# Tuning a minibinder against an Acinetobacter SseB-domain protein

The target is an SseB N-terminal domain-containing protein from Acinetobacter; the sequence used may be just one domain of it.

Target sequence: MSNPHLDALFQQAAENPENTPEFLKQLLLSDIYCLGLAQANGRIQFRMLQTEHGEQAIPFFLSSETIRADLGAGEPYMSMPARKLLEMTQGAILVLNPTSSYSKEFSADEIEFLLQAEFA

The site spans helices, strands and loops, mixing hydrophobic and polar side chains. The binder has 79 residues and starts without a reliably predicted placement.

Starting binder: NEDYLLEFGLTDDGYVLLKFKKGDKVEYRIIKFTGKKKNREYRLYKYKFDDKENIWKPVYETVIKIVDGKKKIIRRRLN

In silico complex, binder last:
């Protein structure tokens, strides 16, 4: 199930940076979708992508339908709070919606910043 | 202590400058969206452990290309 409000906010932020604060606020209040499997010990095995520059990054998506459409109906994915993903991936790079026209690479510094910030 | 977004602005090259209050301090951060970058490439790999060589080997590659804002997904089995 996608969150069409969150998708629209992301597009608005990507088209006009003045909308970025509202998107980030709503992202941090939302569940997102990442590729991988929950392991029996409660740990999560993330699938990684490689950027054009050879960097490893963790992809995530605002909609599971995007995963099914672009990566295949059998692609393992899971939902979690966006904040939890950020907490689990400190020091890494995240890529939001890598298969879409609008995308955002989150650097490790940006992840740290977002975890410390609260949007009232 | 909670951090609050106080204001934001745009740099000349399209970055978003965010101003936050953190306790008694004010901090600034710059955030740039990759979405304005209409030509991108990412590669996603599936790995399988190779008992003969005792290493994880890539066995499947998904190439995600965005060209002029349009996606092209190429899937290839390796070896």
């Amino acid at each position: 199930m996608s969150n069409p409000h969150l998708d629209a906010l992301f597009q608005q932020a990507a088209e006009n940076p003045e909308n970025t604060p509202e998107f980030l606020k709503q992202l941090l209040l939302s569940d997102i979708y990442c590729l991988g499997l929950a392991q029996a010990n409660g740990r999560i095995q993330f699938r990684m992508l490689q950027t054009e520059h050879g960097e490893q990054a963790i992809p995530f998506f605002l909609s599971s339908e995007t995963i099914r459409a672009d990566l295949g109906a059998g692609e393992p994915y899971m939902s979690m709070p966006a904040r939890k993903l950020l907490e689990m991936t400190q020091g890494a790079i995240l890529v939001l919606n890598p298969t879409s026209s609008y995308s955002k690479e989150f650097s490790a510094d940006e992840i740290e910043f977002l975890l410390q910030a609260e949007f009232a | 202590n909670e951090d609050y977004l106080l204001e934001f602005g745009l740099t000349d090259d399209g970055y978003v400058l965010l101003k936050f209050k953190k306790g008694d301090k004010v901090e600034y951060r710059i955030i740039k969206f990759t979405g304005k970058k209409k030509n991108r490439e990412y590669r996603l790999y599936k790995y399988k452990f190779d008992d003969k060589e005792n290493i994880w080997k890539p066995v499947y590659e998904t190439v995600i290309k965005i060209v002029d804002g349009k996606k092209k997904i190429i899937r290839r089995r390796l070896n």

All structures and effects on binding here come from computation, not experiment. Each step is compared with the working design, the best so far. Swapped residues belong to the binder, and their contact partners to the target.

## Step 1: Tyr4Lys + Ile31Leu

Neither strand residue has dependable contacts yet. The variant ranks about the same and is set aside. Leu31 rests against Glu110 and Lys4 grazes Glu118, with no evident benefit.

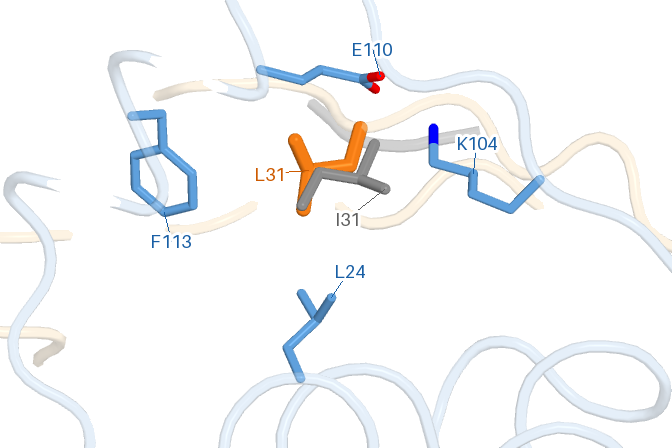
Ile31Leu near Leu24, Lys104, Glu110 and Phe113, with the old side chain gray, the new one orange and target residues blue. In every panel, a dashed line is a polar contact in that particular model; a bond that most other predictions lack is treated as absent in the text.

## Step 2: Gly14Ala + Tyr42Ala

Gly14 lies in a loop and Tyr42 in the fourth strand, both without known partners. This pair ranks lower. Its placement remains uncertain, so contacts cannot explain why.

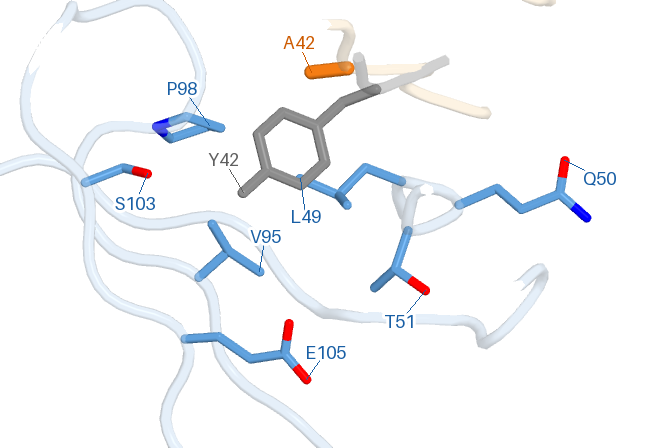
Tyr42Ala with target Leu49, Thr51, Val95, Pro98 and Glu105.

## Step 3: Asp3Glu + Arg40Lys

Both swaps preserve charge, at a loop and a strand position with no established contacts. Predicted binding is essentially unchanged. The binder still has no settled position, and the starting design stays.

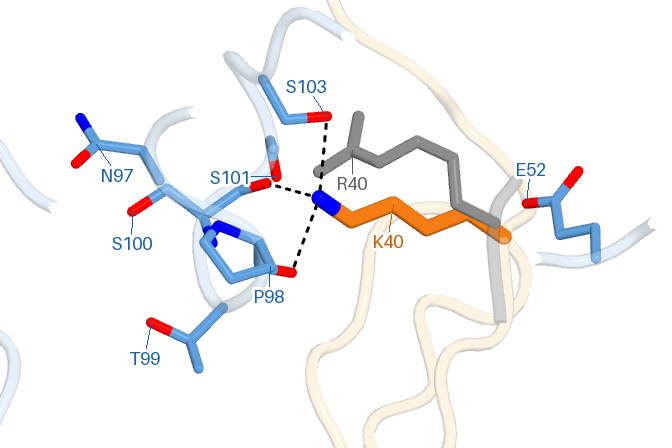
Arg40Lys beside target Ser100, Ser101 and Ser103.

## Step 4: Phe8His + Thr34Asn

Phe8, in the first strand, and Thr34, in a loop, also lack reliable partners. The pair is predicted to improve binding and becomes the working design. In a now credible complex, His8 lies against Pro21 and Asn34 hydrogen-bonds to Glu105. Either or both may help fix the orientation.

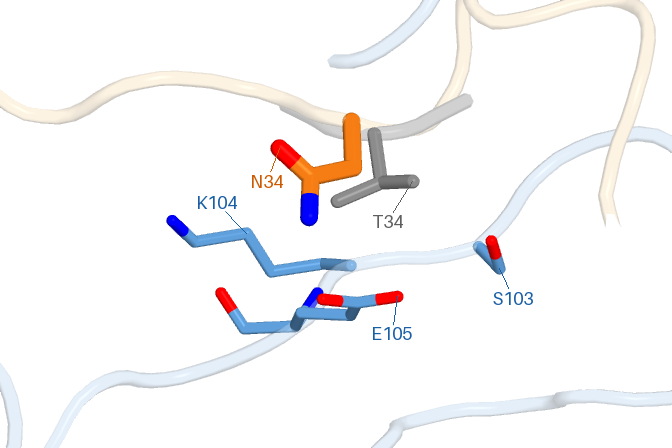
Thr34Asn beside target Ser103, Lys104 and Glu105.

## Step 5: Arg40His + Tyr42Gln

Arg40 hydrogen-bonds to Ser103 and the backbone of Ser100 and Ser101. Tyr42 nestles among Leu49, Thr51, Val95 and Pro98 and hydrogen-bonds to Glu105. The variant ranks worse, and its placement becomes uncertain. Histidine probably lacks arginine's reach, while glutamine cannot supply tyrosine's broad ring.

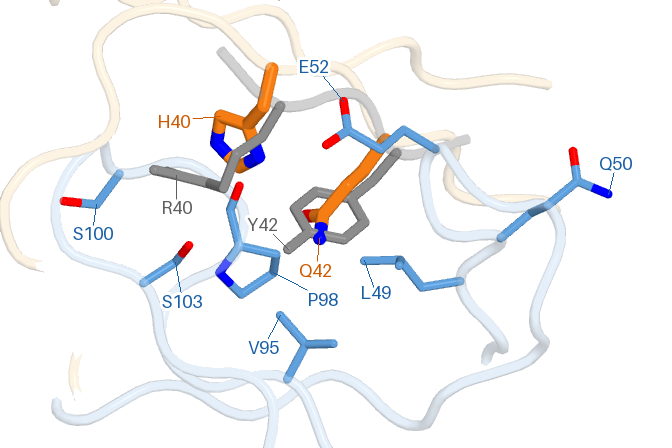
Arg40His + Tyr42Gln with target Leu49, Val95, Pro98, Ser100 and Ser103.

## Step 6: Leu18Met + Lys71Gln

Leu18, in the second strand, touches Phe113; Lys71, in the sixth, forms a salt bridge with Asp70. The result is superior by the score and is kept. Met18 reaches Pro21 and Phe119 as well as Phe113, while Gln71 hydrogen-bonds to Asp70 and the Thr99 backbone. These additions may outweigh losing the salt bridge and binder Lys22's hydrogen bond to Gln116.

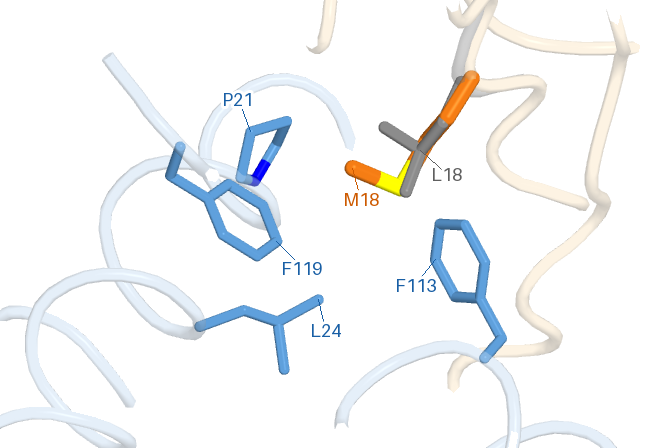
Leu18Met among target Pro21, Leu24, Phe113 and Phe119.

## Step 7: Val16Ala + Ile31Phe

Val16 meets Pro17 and Thr20, and Ile31 meets Phe113. Together the swaps are predicted to boost binding, and both carry forward. Ala16 keeps the same partners, while Phe31 spreads across Thr20, Leu24, Lys104, Glu110 and Leu114. Binder Arg29 also gains a salt bridge to Asp109. The ring plausibly fills the space between target helices better, though its effect is not isolated.

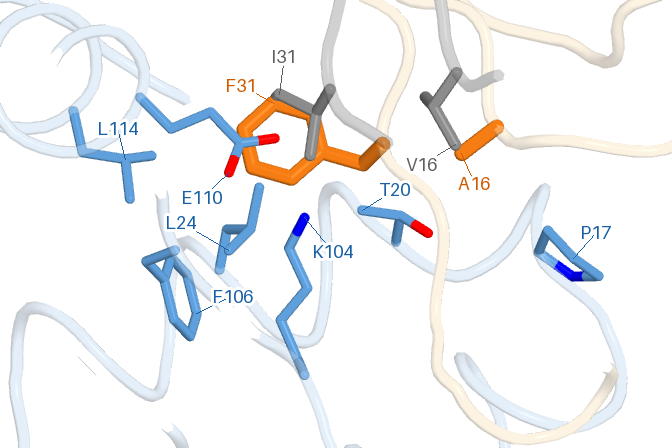
Val16Ala + Ile31Phe with target Pro17, Thr20, Leu24, Lys104 and Leu114.

## Step 8: Glu2Lys + His8Phe + Arg29Gln

Glu2 sits near the like-charged Glu118. His8 touches Pro21 and hydrogen-bonds to the Glu18 backbone, while Arg29 pairs with Asp109 and leans on Phe113. The trio ranks lower. Lys2 only brushes Glu118, Phe8 contacts Pro17, Glu18 and Pro21, and Gln29 contacts Glu110 and Phe113. Losing the hydrogen bond and salt bridge likely costs more than relieving the repulsion returns.

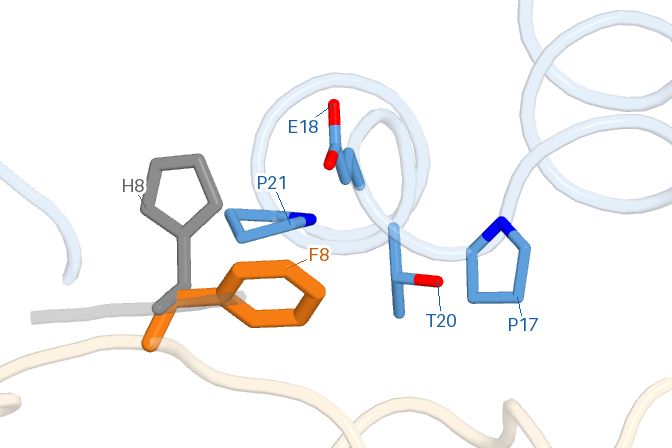
His8Phe beside target Pro17, Glu18 and Pro21.

## Step 9: Leu10Phe + Glu41Leu

Leu10 covers Pro17 and Glu18 from a loop, and Glu41 pairs backbone to backbone with Glu52. The variant is far inferior by the score. Leu41 keeps that pairing, but Phe10 retains only Pro17, and binder Asp3 loses its backbone bonds to Gln116 and Glu118. The loosened N-terminus may contribute.

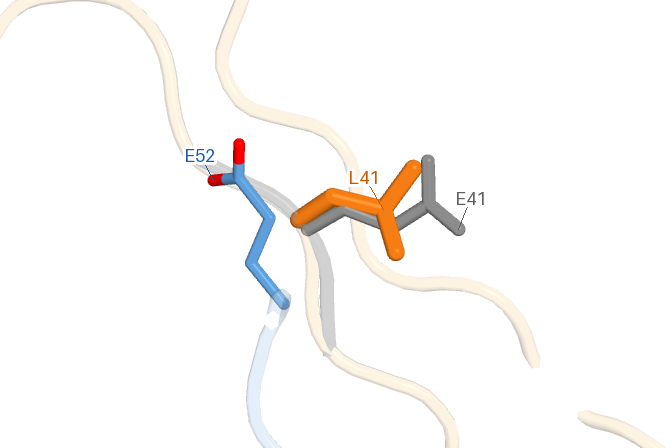
Glu41Leu next to target Glu52.

## Step 10: Lys37Glu + Arg75Lys

Lys37 skims Glu52 from a loop, and Arg75 hydrogen-bonds to the Asp70 backbone. These swaps are predicted to impair binding. Glu37 finds no lasting partner, Lys75 shifts to the Leu71 backbone, and binder Glu41 now sits close to Glu52. Extra negative charge near that glutamate is a possible cause.

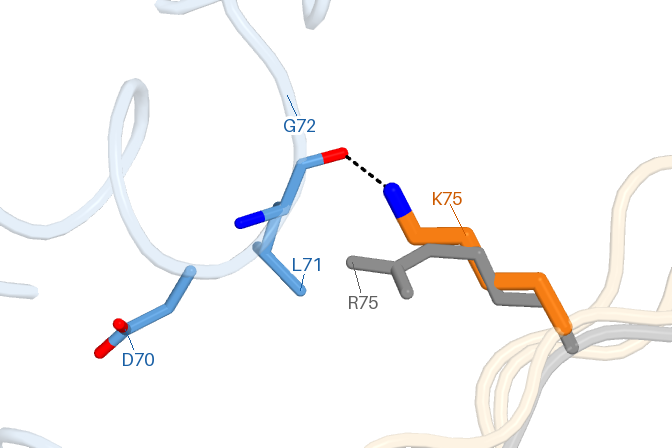
Arg75Lys near target Asp70, Leu71 and Gly72.

## Step 11: Tyr4Phe + Arg29Glu

Tyr4 lies along Glu118, and Arg29 bridges to Asp109. The pair ranks much worse. Phe4 keeps its contact, but Glu29 loses the bridge and approaches Glu110. Charge reversal against this acidic helix is the likelier culprit.

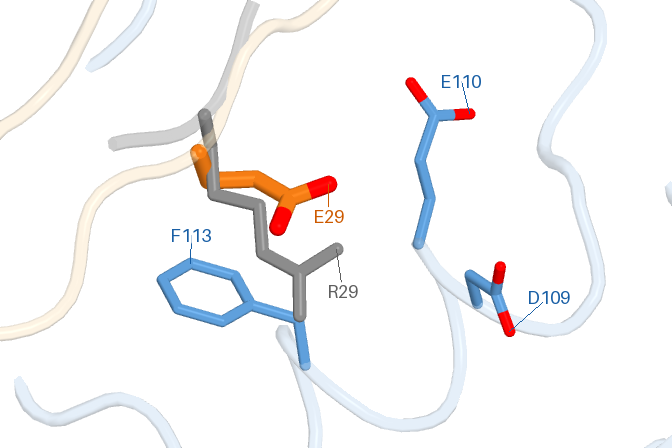
Arg29Glu facing target Asp109, Glu110 and Phe113.

## Step 12: Leu10Met + Glu41Pro

Leu10 touches Pro17 and Glu18, and Glu41's backbone bonds to Glu52. Predicted binding diminishes sharply. Pro41 retains a backbone bond, but Met10 misses Glu18 and binder Arg40 releases Ser101. Proline may strain the strand, although both replacements for Leu10 also give up Glu18, leaving the cause unresolved.

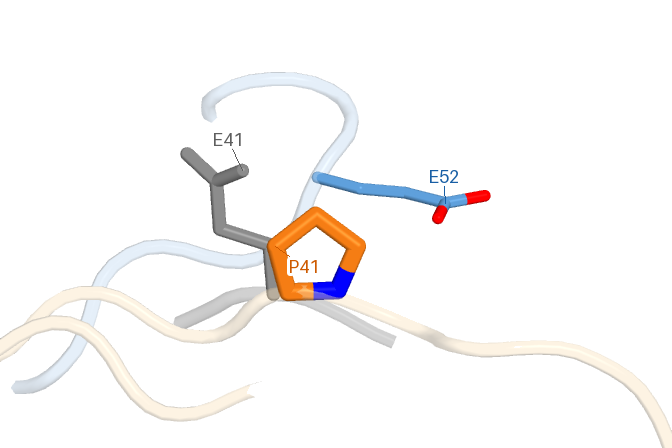
Glu41Pro next to target Glu52.

## Step 13: Gly35Phe + Ile64Gln

Gly35 passes lightly by Ser101, Tyr102 and Ser103, while Ile64, in the fifth strand, contacts Thr99. The variant ranks far lower and has no dependable placement. A ring may not fit where glycine sits, and glutamine removes a nonpolar contact.

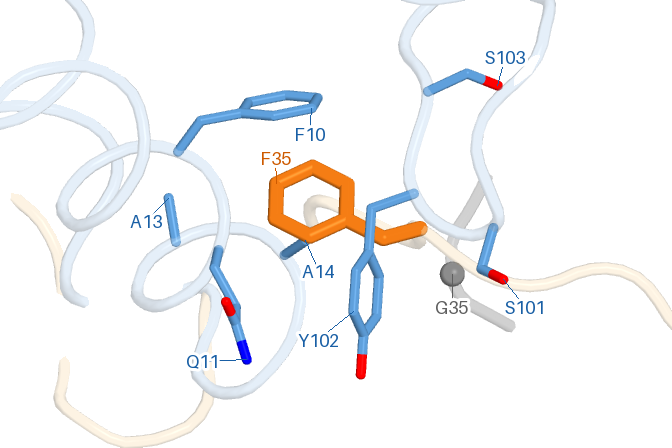
Gly35Phe, with the variant overlaid on the earlier pose, near target Ser101, Tyr102 and Ser103.

## Step 14: Ala16Gly + Leu44Arg

Ala16 touches Pro17 and Thr20; Leu44 sits among Leu35, Leu49 and Leu71. The swaps are predicted to impair binding severely. The binder shifts, Arg44 ends up against Ser100 and Ser101, and binder Arg40 loses its bonds to them. Gly16 hardly reaches Pro17. The leucine patch probably cannot accommodate a charge.

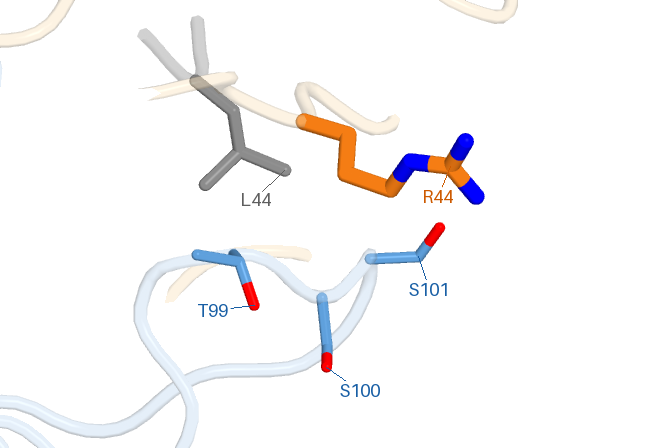
Leu44Arg, with the old binder overlaid on the new pose, near target Thr99, Ser100 and Ser101.

## Step 15: Glu2Asn + Lys38Ala + Ile55Arg

Glu2 lies near Glu118, while Lys38 and Ile55 have no persistent partners. This combination ranks higher and becomes the working design. Asn2 lightly touches Q116's side of the site, grazing Gln116 and Glu118; Ala38 and Arg55 still find no partner. Relieved repulsion is a reasonable explanation, though indirect effects remain possible.

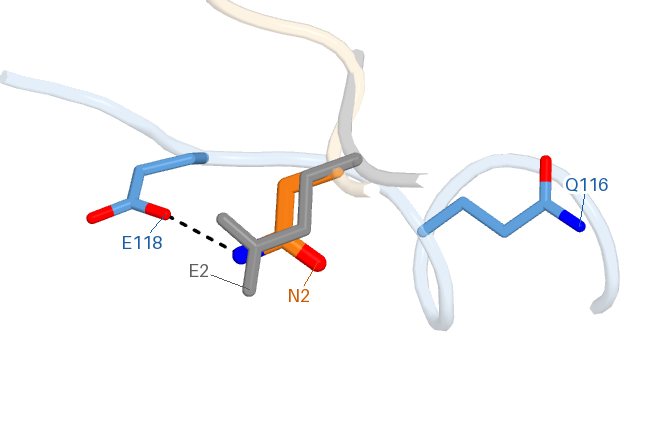
Glu2Asn near target Gln116 and Glu118.

## Step 16: His8Phe + Arg29Gln

His8 bonds to the Glu18 backbone, and Arg29 to Asp109. The variant is markedly inferior by the score. As in step 8, Phe8 and Gln29 maintain surface contact but lack those polar links, which likely matters. Binder Asp3 also lets go of Gln116.

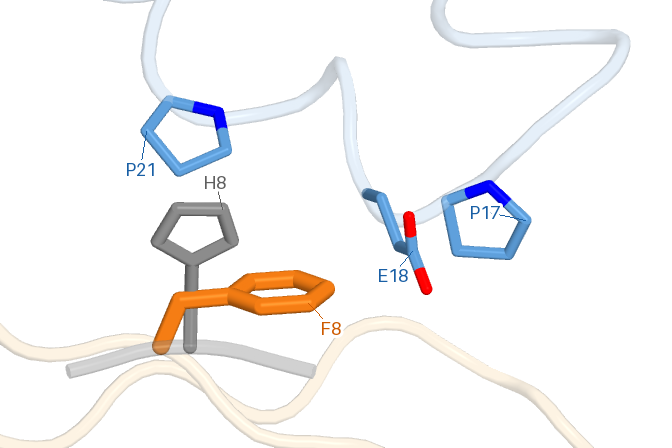
His8Phe with target Pro17, Glu18 and Pro21.

## Step 17: His8Phe + Phe20Met

His8 contacts Glu18 and Pro21, while Phe20, in the second strand, sits against Phe113, Ala117 and Phe119. The pair ranks far worse. Phe8 touches only Pro21, Met20 trades Phe119 for Gln116, and binder Asp3 loses its backbone bonds. Both a polar anchor and an aromatic fit appear compromised.

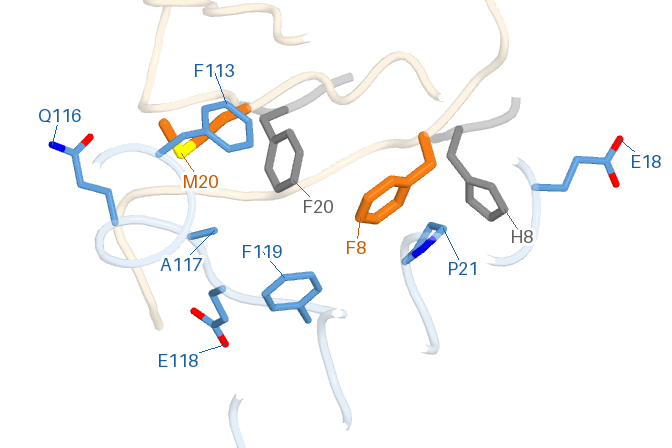
His8Phe + Phe20Met with target Glu18, Pro21, Phe113, Ala117 and Phe119.

## Step 18: Phe20Met + Arg29Gln

Phe20 and Arg29 both touch Phe113, and also reach Phe119 and Asp109, respectively. The swaps are predicted to diminish binding. Met20 again misses Phe119, binder Asp3 again loses its backbone bonds, and Gln29 meets Asp109 without a salt bridge. Shape contact alone seems a poor substitute for charge pairing.

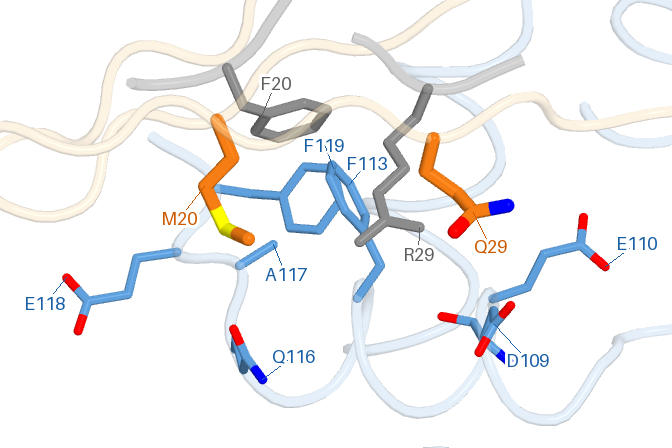
Phe20Met + Arg29Gln with target Asp109, Glu110, Phe113 and Phe119.

## Step 19: Asn1Ser + Arg29Gln

Asn1 just brushes Gln116, and Arg29 pairs with Asp109. The variant ranks much lower. Ser1 behaves like Asn1, whereas Gln29 keeps only Phe113, and binder Ile66 leaves Thr99. The missing salt bridge is the leading suspect, since every variant replacing Arg29 fares worse.

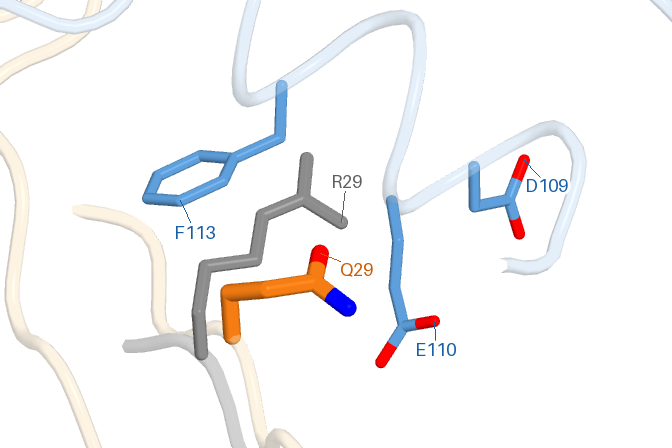
Arg29Gln facing target Asp109, Glu110 and Phe113.

## The resulting design

The overall best comes from step 15 and carries the swaps of steps 4, 6, 7 and 15. It ranks far higher than the start, with a confidently modelled interface.

Final binder: NNDYLLEHGLTDDGYALMKFKKGDKVEYRIFKFNGKKANREYRLYKYKFDDKENRWKPVYETVIKIVDGKQKIIRRRLN

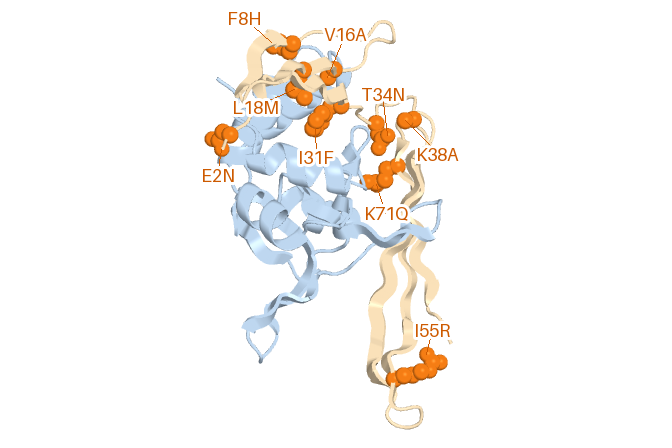
The final complex, with the target pale blue, the binder pale orange and side chains changed from the start as orange spheres.

## What this target wants

Because swaps came in groups, individual preferences are inferences. The predictions favor a broad hydrophobic face against the target's helices. Binder Met18 covers Thr20, Pro21 and Leu24; Phe20 meets Phe113 and Phe119; and Phe31 reaches Leu24, Phe113 and Leu114. The untested binder Phe33 sits among Phe10, Ala13, Ala14 and Phe23, while Leu10 and Ala16 cover Pro17. On the fourth strand, binder Tyr42 supplies a ring and a hydrogen bond to Glu105, and Leu44 matches the target's leucine patch.

Around these, the predictions favor polar anchors: binder His8 to the Glu18 backbone, Arg29 to Asp109, Asn34 and Arg40 to the serine-rich loop, and Gln71 to Asp70 and Thr99. Backbone bonds from binder residues 3 and 5 hold the target's C-terminus, and those from 41 and 43 hold Glu52 and Gln50.

They disfavor acidic side chains at binder positions 2, 29 and 37, bulk at 35, proline at 41 and charge at 44, as well as giving up a hydrogen bond or salt bridge for surface contact alone.